# Side-chain swaps in a minibinder against ribosomal protein uS8c

A lone tryptophan ends the chain of small ribosomal subunit protein uS8c from *Oltmannsiellopsis viridis*. It lies in the site examined here, a surface of strands and loops that mixes basic and hydrophobic side chains.

Target sequence: MVNDCISDLLTRIRNANLVKKEKLIIPNTRVSRNICALLEKEGFIDSCQVNSTEELALQLKYKGRERKPCITNLRRISKPGLRIYASYKNIPKILNGMGVVFVSTSQGLMTDREARYRKLGGEIVCSVW

Starting binder, a helical protein of 75 residues: GDSKAEELEMMQNLIDILDEQIPRYPKHGIEEEFEDLAFQYIKIVAKQHKINLKRFKRRVMKRLRKLMKEKKAAQ

The predicted pose of the binder on its target:
């Protein structure tokens, strides 16, 4: 039984980018919708659409003539073996702020920049760059 | 209870998280930036679990540097 749905989701996205898929179908869950909506908002994927009650469709984003994935790094941080929670002042800065950190707060999933602006802490879910 | 075994388990879990980050940092001259990131996580975990920061930092960084040396030698 899969016990880390976020890690599985991120791995599927990474693998799809490696083989340059245009579309990826994943399970439609609250977690997958929240993460993918934020990836879309931040410009890492082209779109995220609900196909059905069970399926979420991602249009993956590539750039340049070589069709390089827009997502260079996508990694889980907080894990069942060690949850990582931080106040807004202590949210890790990835690559001196060049990377984006997704933070699960009381007001929802948001970027580290937005979490700091709103002065919200939470669980440090993943990094993207 | 509250044994050394619990602290060692947390250290290993933290090392596993950091280990996934090592190959993602840009090359050339960024080991300091990665160690700064590692220290950010060390502070968070130490506060979260009320662990002595100086001791925990020393143990985590020692093991992390050993791991980074091993990965570099395997290239």
């Amino acid at each position: 039984m899969v016990n880390d749905c976020i890690s599985d989701l991120l791995t599927r996205i990474r693998n799809a980018n490696l083989v340059k898929k245009e579309k990826l179908i994943i399970p439609n869950t609250r977690v997958s919708r929240n993460i993918c909506a934020l990836l879309e908002k931040e410009g890492f994927i082209d779109s995220c659409q609900v196909n059905s009650t069970e399926e979420l469709a991602l249009q993956l984003k590539y750039k340049g003539r070589e069709r390089k994935p827009c997502i260079t790094n996508l990694r889980r941080i907080s894990k069942p073996g060690l949850r990582i929670y931080a106040s807004y002042k202590n949210i890790p800065k990835i690559l001196n702020g060049m990377g984006v950190v997704f933070v699960s707060t009381s007001q929802g999933l948001m970027t580290d920049r937005e979490a700091r602006y709103r002065k919200l802490g939470g669980e440090i879910v993943c990094s993207v760059w | 209870g509250d044994s050394k075994a619990e602290e060692l388990e947390m250290m290993q879990n933290l090392i596993d998280i950091l280990d996934e980050q090592i190959p993602r940092y840009p090359k050339h001259g960024i080991e300091e930036e990665f160690e700064d990131l590692a220290f950010q996580y060390i502070k968070i975990v130490a506060k979260q679990h009320k662990i002595n920061l100086k001791r925990f930092k020393r143990r985590v960084m020692k093991r992390l540097r050993k791991l980074m040396k091993e990965k570099k030698a395997a290239q």

All structures and changes in binding came from a computational model of the interface, and none was measured. Each step was compared with the parent, the best design up to that point, and swaps were carried forward only where stated.

## Step 1: Gln40 to Glu

Binder Gln40, in helix 2, lay against target Pro92 and hydrogen-bonded to the Lys93 backbone. The swap to Glu reduced predicted binding. The variant could not be placed reliably, but one possible reason is that glutamate lacks the amide's hydrogen-bond donor.

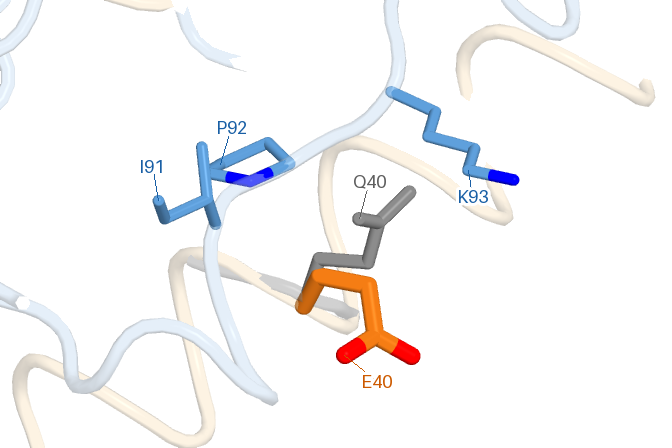
Gln40 to Glu near target Ile91, Pro92 and Lys93, with the old side chain gray, the new one orange and target residues blue. Throughout, dashed lines are the polar contacts of just the one model drawn; a bond that most other predictions lack is treated as absent in the text.

## Step 2: Asn13 to Val

Binder Asn13, in helix 1, touched target Gly81 and Leu82 and hydrogen-bonded to the glycine's backbone. With Val, the predicted interface was worse than the parent's. Its geometry was uncertain, though valine's inability to make that bond may have mattered.

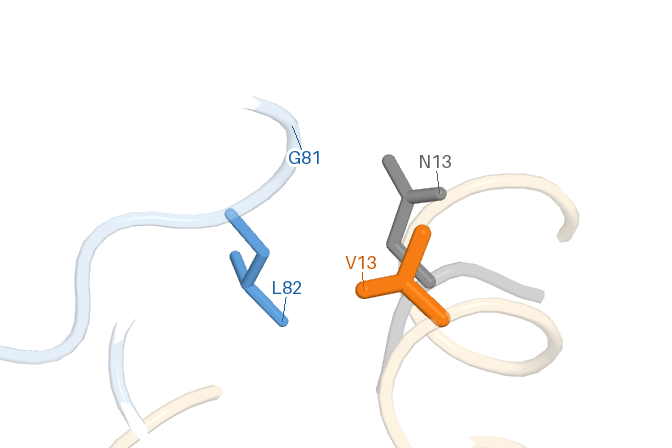
Asn13 to Val beside target Gly81 and Leu82.

## Step 3: Arg24 to Asp

Binder Arg24, in helix 1, rested against target Asn73 and Arg75, bringing like charges together. Asp was a winner for predicted binding by a large margin and was carried forward.

Asp24 formed a salt bridge with target Arg75, hydrogen-bonded to Asn73 and touched Trp129. Binder Glu20 and Gln21 also engaged Arg75, and binder Tyr25 bonded to Trp129. Turning repulsion into attraction probably seated the helix against the target's strands.

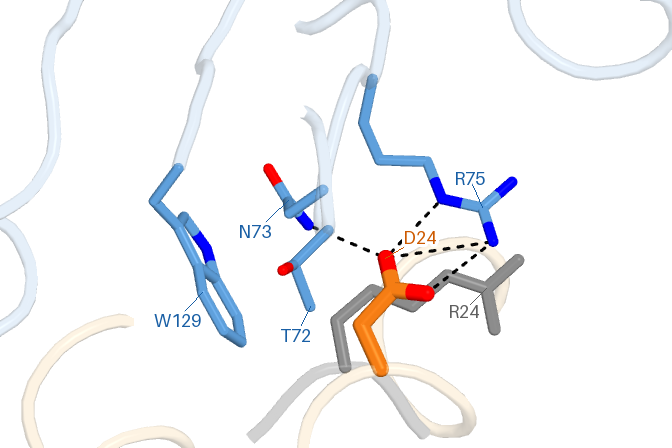
Arg24 to Asp with target Thr72, Asn73, Arg75 and Trp129.

## Step 4: Tyr25 to Gly

Binder Tyr25, in helix 1, leaned on target Trp129 and hydrogen-bonded to it. The swap to Gly sharply reduced predicted binding. Glycine made no lasting contact, and binder Asp24 lost its links to target Asn73 and Arg75. Removing the ring, and perhaps loosening the helix, seemed to unseat the neighboring polar contacts.

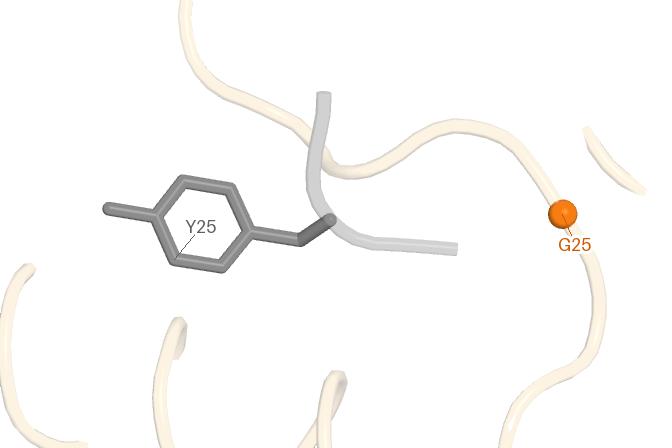
Tyr25 to Gly, with the old binder laid onto the new pose and no target residue close enough to draw.

## Step 5: Met10 to Ile

Binder Met10, in helix 1, only grazed target Leu82. With Ile, the predicted interface was better than the parent's, and the swap was kept.

Ile10 had equally little contact. Further along, binder Gln21 gained hydrogen bonds to target Asn73 and Ser127, while binder Tyr25 lost its bond to Trp129. Any benefit was probably indirect, since local contacts did not explain it.

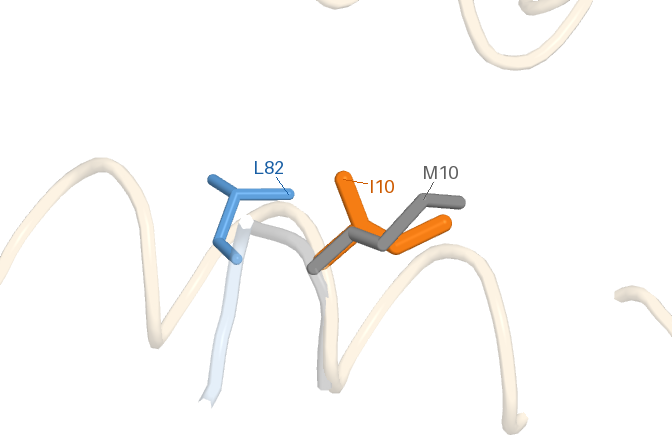
Met10 to Ile beside target Leu82.

## Step 6: Glu20 to Tyr

Binder Glu20, in helix 1, formed a salt bridge with target Lys79 and a backbone hydrogen bond with target Arg75. Tyr was a heavy loser for predicted binding. The ring lay against target Asn73 and Arg75, but both earlier interactions vanished. Added packing apparently could not replace a charge pair on this basic surface.

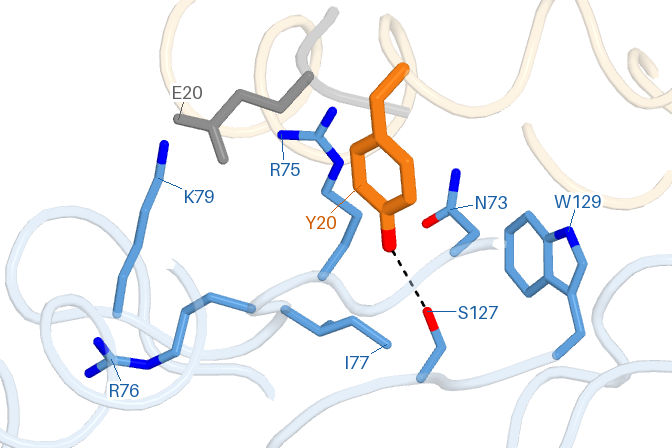
Glu20 to Tyr among target residues including Asn73, Arg75 and Lys79.

## Step 7: Asp24 to Asn

Binder Asp24 paired with target Arg75 and contacted Asn73 and Trp129. The swap to Asn greatly reduced predicted binding. Similar in shape but neutral, Asn24 kept the Asn73 and Trp129 contacts and lost the salt bridge, while binder Glu20 and Gln21 also let go of Arg75. This pointed to the negative charge as the key property here.

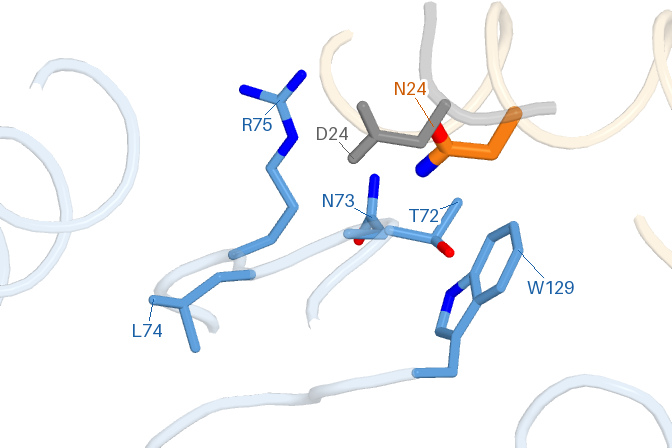
Asp24 to Asn with target residues including Asn73, Arg75 and Trp129.

## Step 8: Lys69 to Ala

Binder Lys69, in helix 3, had no persistent contact with the target. With Ala, the predicted interface was about equal to the parent's. Alanine made no contact either, as expected of a position away from the site.

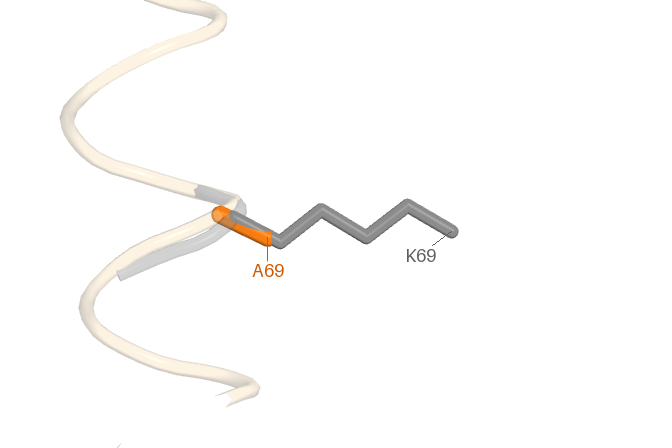
Lys69 to Ala, with no target residue near enough to draw.

## Step 9: Glu20 to Trp and Val45 to Tyr

Binder Glu20 engaged target Arg75 and Lys79, while binder Val45, in helix 2, sat against Leu82 and Ile84. The pair of swaps lost badly in predicted binding.

The binder shifted, leaving Trp20 on target Arg75 and Tyr45 on Ile84. The Lys79 salt bridge disappeared, as did the bond from binder Asn13 to Gly81. Lost charge and added bulk may both have contributed, but their effects could not be separated.

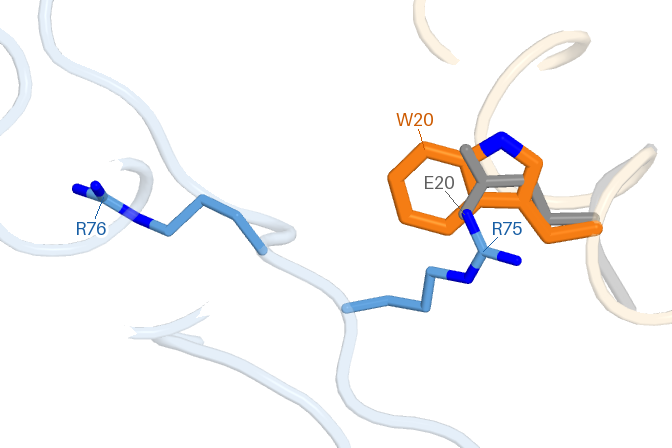
Glu20 to Trp near target Arg75 and Arg76, with the old binder laid onto the new pose.

## Step 10: Tyr41 to Ile

Binder Tyr41, in helix 2, reached target Ile77, Ile84, Pro92 and Ile124. The swap to Ile reduced predicted binding. Ile41 touched only Ile77, and binder Gln21 and Asp24 lost their hydrogen bonds to target Asn73. The β-branched side chain may have altered how the helices sat on the site.

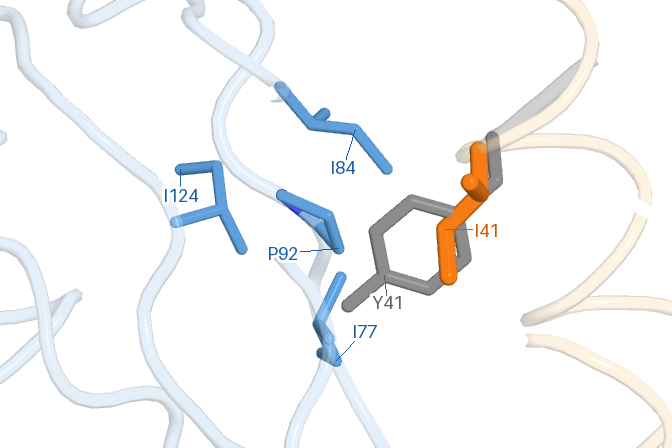
Tyr41 to Ile with target Ile77, Ile84, Pro92 and Ile124.

## Step 11: Phe39 to Lys

Binder Phe39, in helix 2, made no sustained target contact. With Lys, the predicted interface roughly matched the parent's. The lysine also stayed clear of the target, which probably explains why so different a residue was tolerated.

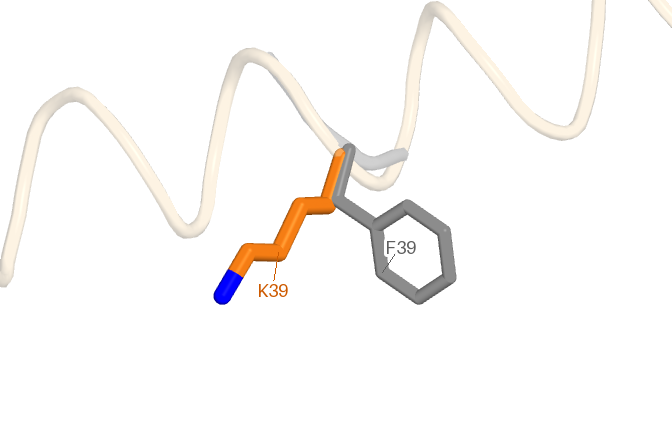
Phe39 to Lys, with no target residue within drawing distance.

## Step 12: Asp24 to Val and Tyr25 to Phe

Binder Asp24 held target Asn73 and Arg75, and both it and binder Tyr25 touched Trp129. The double swap was a loser for predicted binding by a wide margin. Neither new residue kept a stable contact, and binder Gln21 lost its hydrogen bonds. Given step 7, losing the charge could have sufficed, so the effect of Phe25 remained unknown.

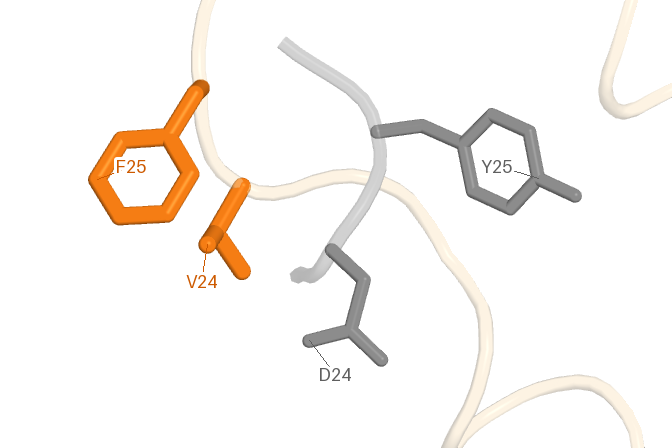
Asp24 to Val and Tyr25 to Phe, with the old binder laid onto the new pose and no target residue close enough to draw.

## Step 13: Met11 to Ala and Tyr41 to Leu

Binder Met11, in helix 1, had no regular target partner, whereas binder Tyr41 touched Ile77, Ile84, Pro92 and Ile124. Together the swaps boosted predicted binding, and both were carried forward.

Ala11 stayed off the target. Leu41 touched only Ile77, as Ile41 had, but this time the bonds to target Asn73 survived. Leucine may suit the helix better than isoleucine, although neither swap could be credited alone.

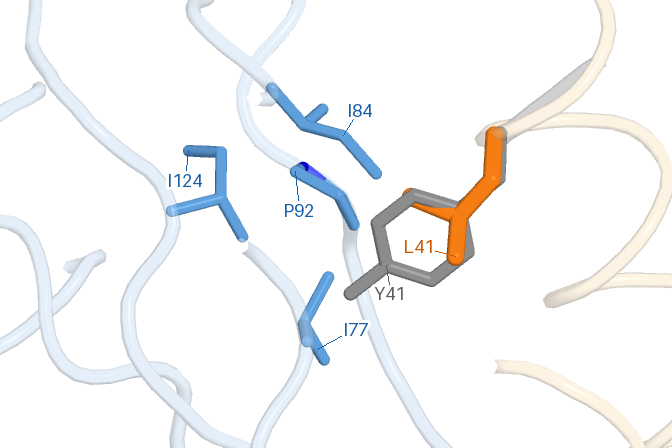
Tyr41 to Leu with target Ile77, Ile84, Pro92 and Ile124.

## Step 14: Gln21 to Trp

Binder Gln21, in helix 1, hydrogen-bonded to target Asn73 and Ser127 and lay against Arg75. With Trp, the predicted interface was far worse than the parent's. The indole touched target Arg75, Ile77, Ile94 and Ser127 without hydrogen bonding. Binder Asp24 lost its packing against target Asn73 and Trp129, suggesting that the large ring crowded this patch.

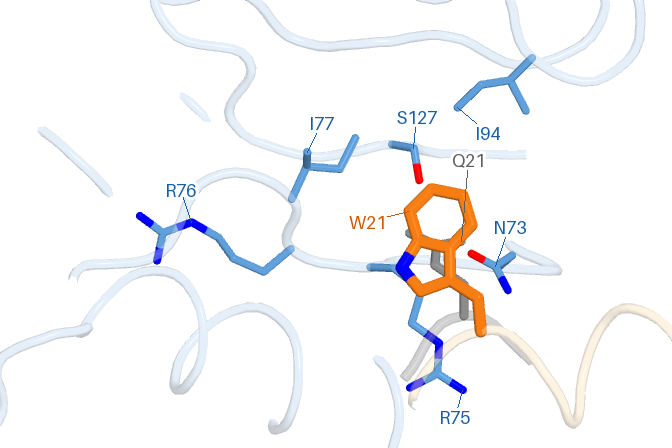
Gln21 to Trp among target residues including Arg75, Ile77, Ile94 and Ser127.

## Step 15: Pro26 to Leu

Binder Pro26 sat late in helix 1, without a lasting target contact. Leu was a winner for predicted binding and was kept. It made no contact itself, but binder His28 now met target Thr72, and binder Ile30, in the following loop, met Trp129. Removing proline plausibly let the end of the helix settle closer.

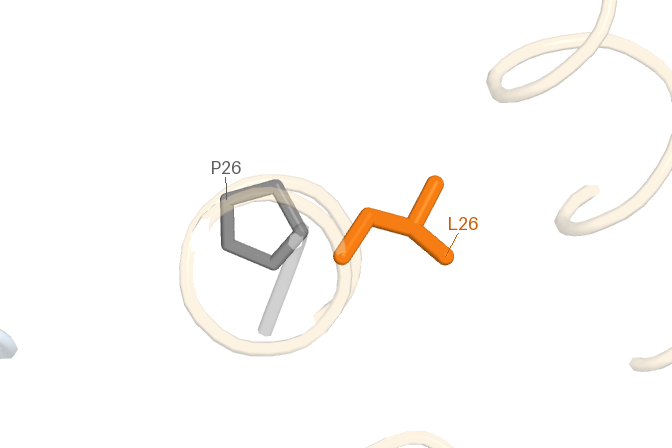
Pro26 to Leu, with no target residue near enough to draw.

## Step 16: Gln21 to Tyr

Binder Gln21 still bridged target Asn73 and Ser127 while touching Arg75. The swap to Tyr left predicted binding much as it was. Tyr21 contacted the same residues and target Arg76, and hydrogen-bonded to the backbone of Arg75 and Arg76. Unlike tryptophan, it replaced the lost bonds, which may have offset its bulk.

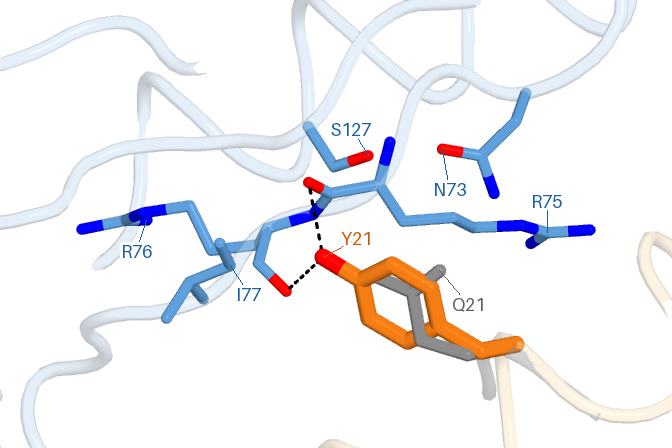
Gln21 to Tyr with target Asn73, Arg75, Arg76, Ile77 and Ser127.

## Step 17: His28 to Gln

Binder His28, at the end of helix 1, rested on target Thr72. With Gln, the predicted interface was about level with the parent's. Gln28 kept that contact and also reached Trp129, so this edge position appeared to accept either polar residue.

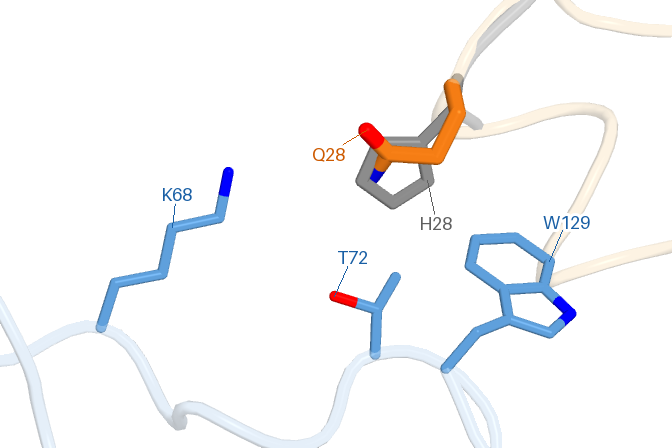
His28 to Gln near target Lys68, Thr72 and Trp129.

## Step 18: Gln21 to His

In the parent, binder Gln21 bonded to target Asn73 and Ser127 and touched Arg75. His was essentially neutral for predicted binding. It lay against target Arg75 and Ile77 and hydrogen-bonded to the Arg76 backbone. As with tyrosine, a new polar contact seemed to compensate for the old ones.

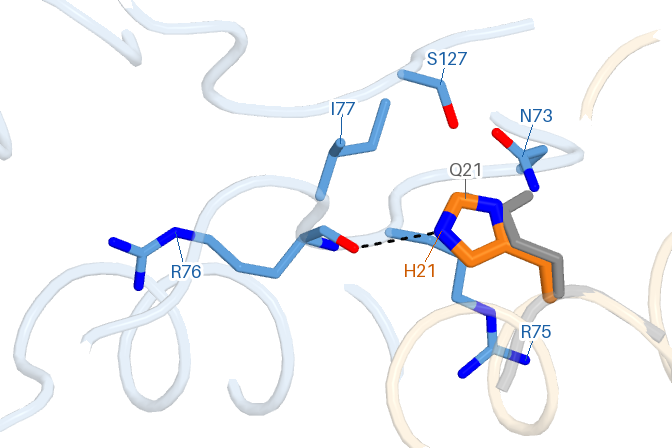
Gln21 to His with target Asn73, Arg75, Arg76, Ile77 and Ser127.

## Step 19: Leu14 to Val

Binder Leu14, in helix 1, pressed against target Leu82. The swap to Val left predicted binding about unchanged. The shorter side chain only brushed Leu82, but binder Ile10 closed onto that residue, perhaps making up the difference.

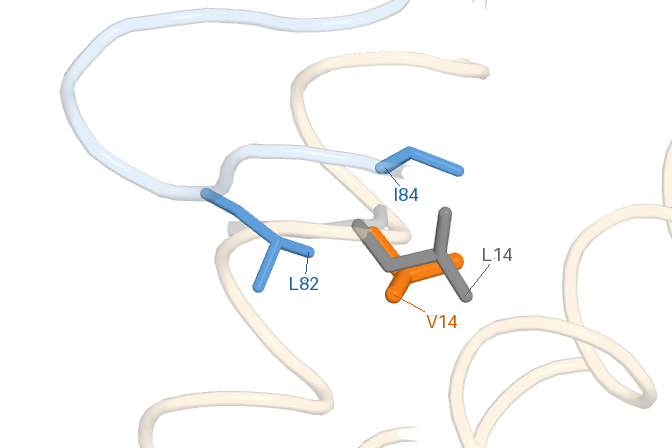
Leu14 to Val beside target Leu82 and Ile84.

## The final design and what the target wants

The best design was the parent established in step 15, with predicted binding far better than that of the start. It carried Met10 to Ile, Met11 to Ala, Arg24 to Asp, Pro26 to Leu and Tyr41 to Leu.

Final sequence: GDSKAEELEIAQNLIDILDEQIPDYLKHGIEEEFEDLAFQLIKIVAKQHKINLKRFKRRVMKRLRKLMKEKKAAQ

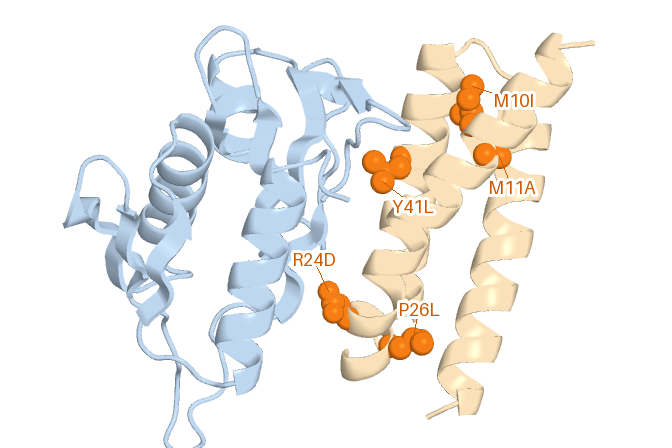
The final complex, with the target pale blue, the binder pale orange and side chains that differ from the start as orange spheres.

The predictions favored, above all, acidic residues on helix 1 facing the target's positive charges, with binder Asp24 at Arg75 and binder Glu20 at Lys79. Binder position 21 did best with a side chain that hydrogen-bonded to the strands, whether Gln, Tyr or His. Tyr25 against target Trp129 was preferred to glycine, and Leu26 to proline.

Elsewhere, the predictions favored keeping binder Asn13 and Gln40, whose amides bonded to the target backbone at Gly81 and Lys93. Binder Leu14, Ile17, Leu41, Ile44 and Val45 covered the hydrophobic surface formed by target Ile77, Leu82, Ile84 and Pro92, although positions 17 and 44 were never varied. Binder positions 14, 28, 39 and 69 tolerated the swaps tried.

The changes to avoid, according to the model, were loss of either acidic residue or either backbone-binding amide, tryptophan at position 21, glycine at 25 and isoleucine at 41.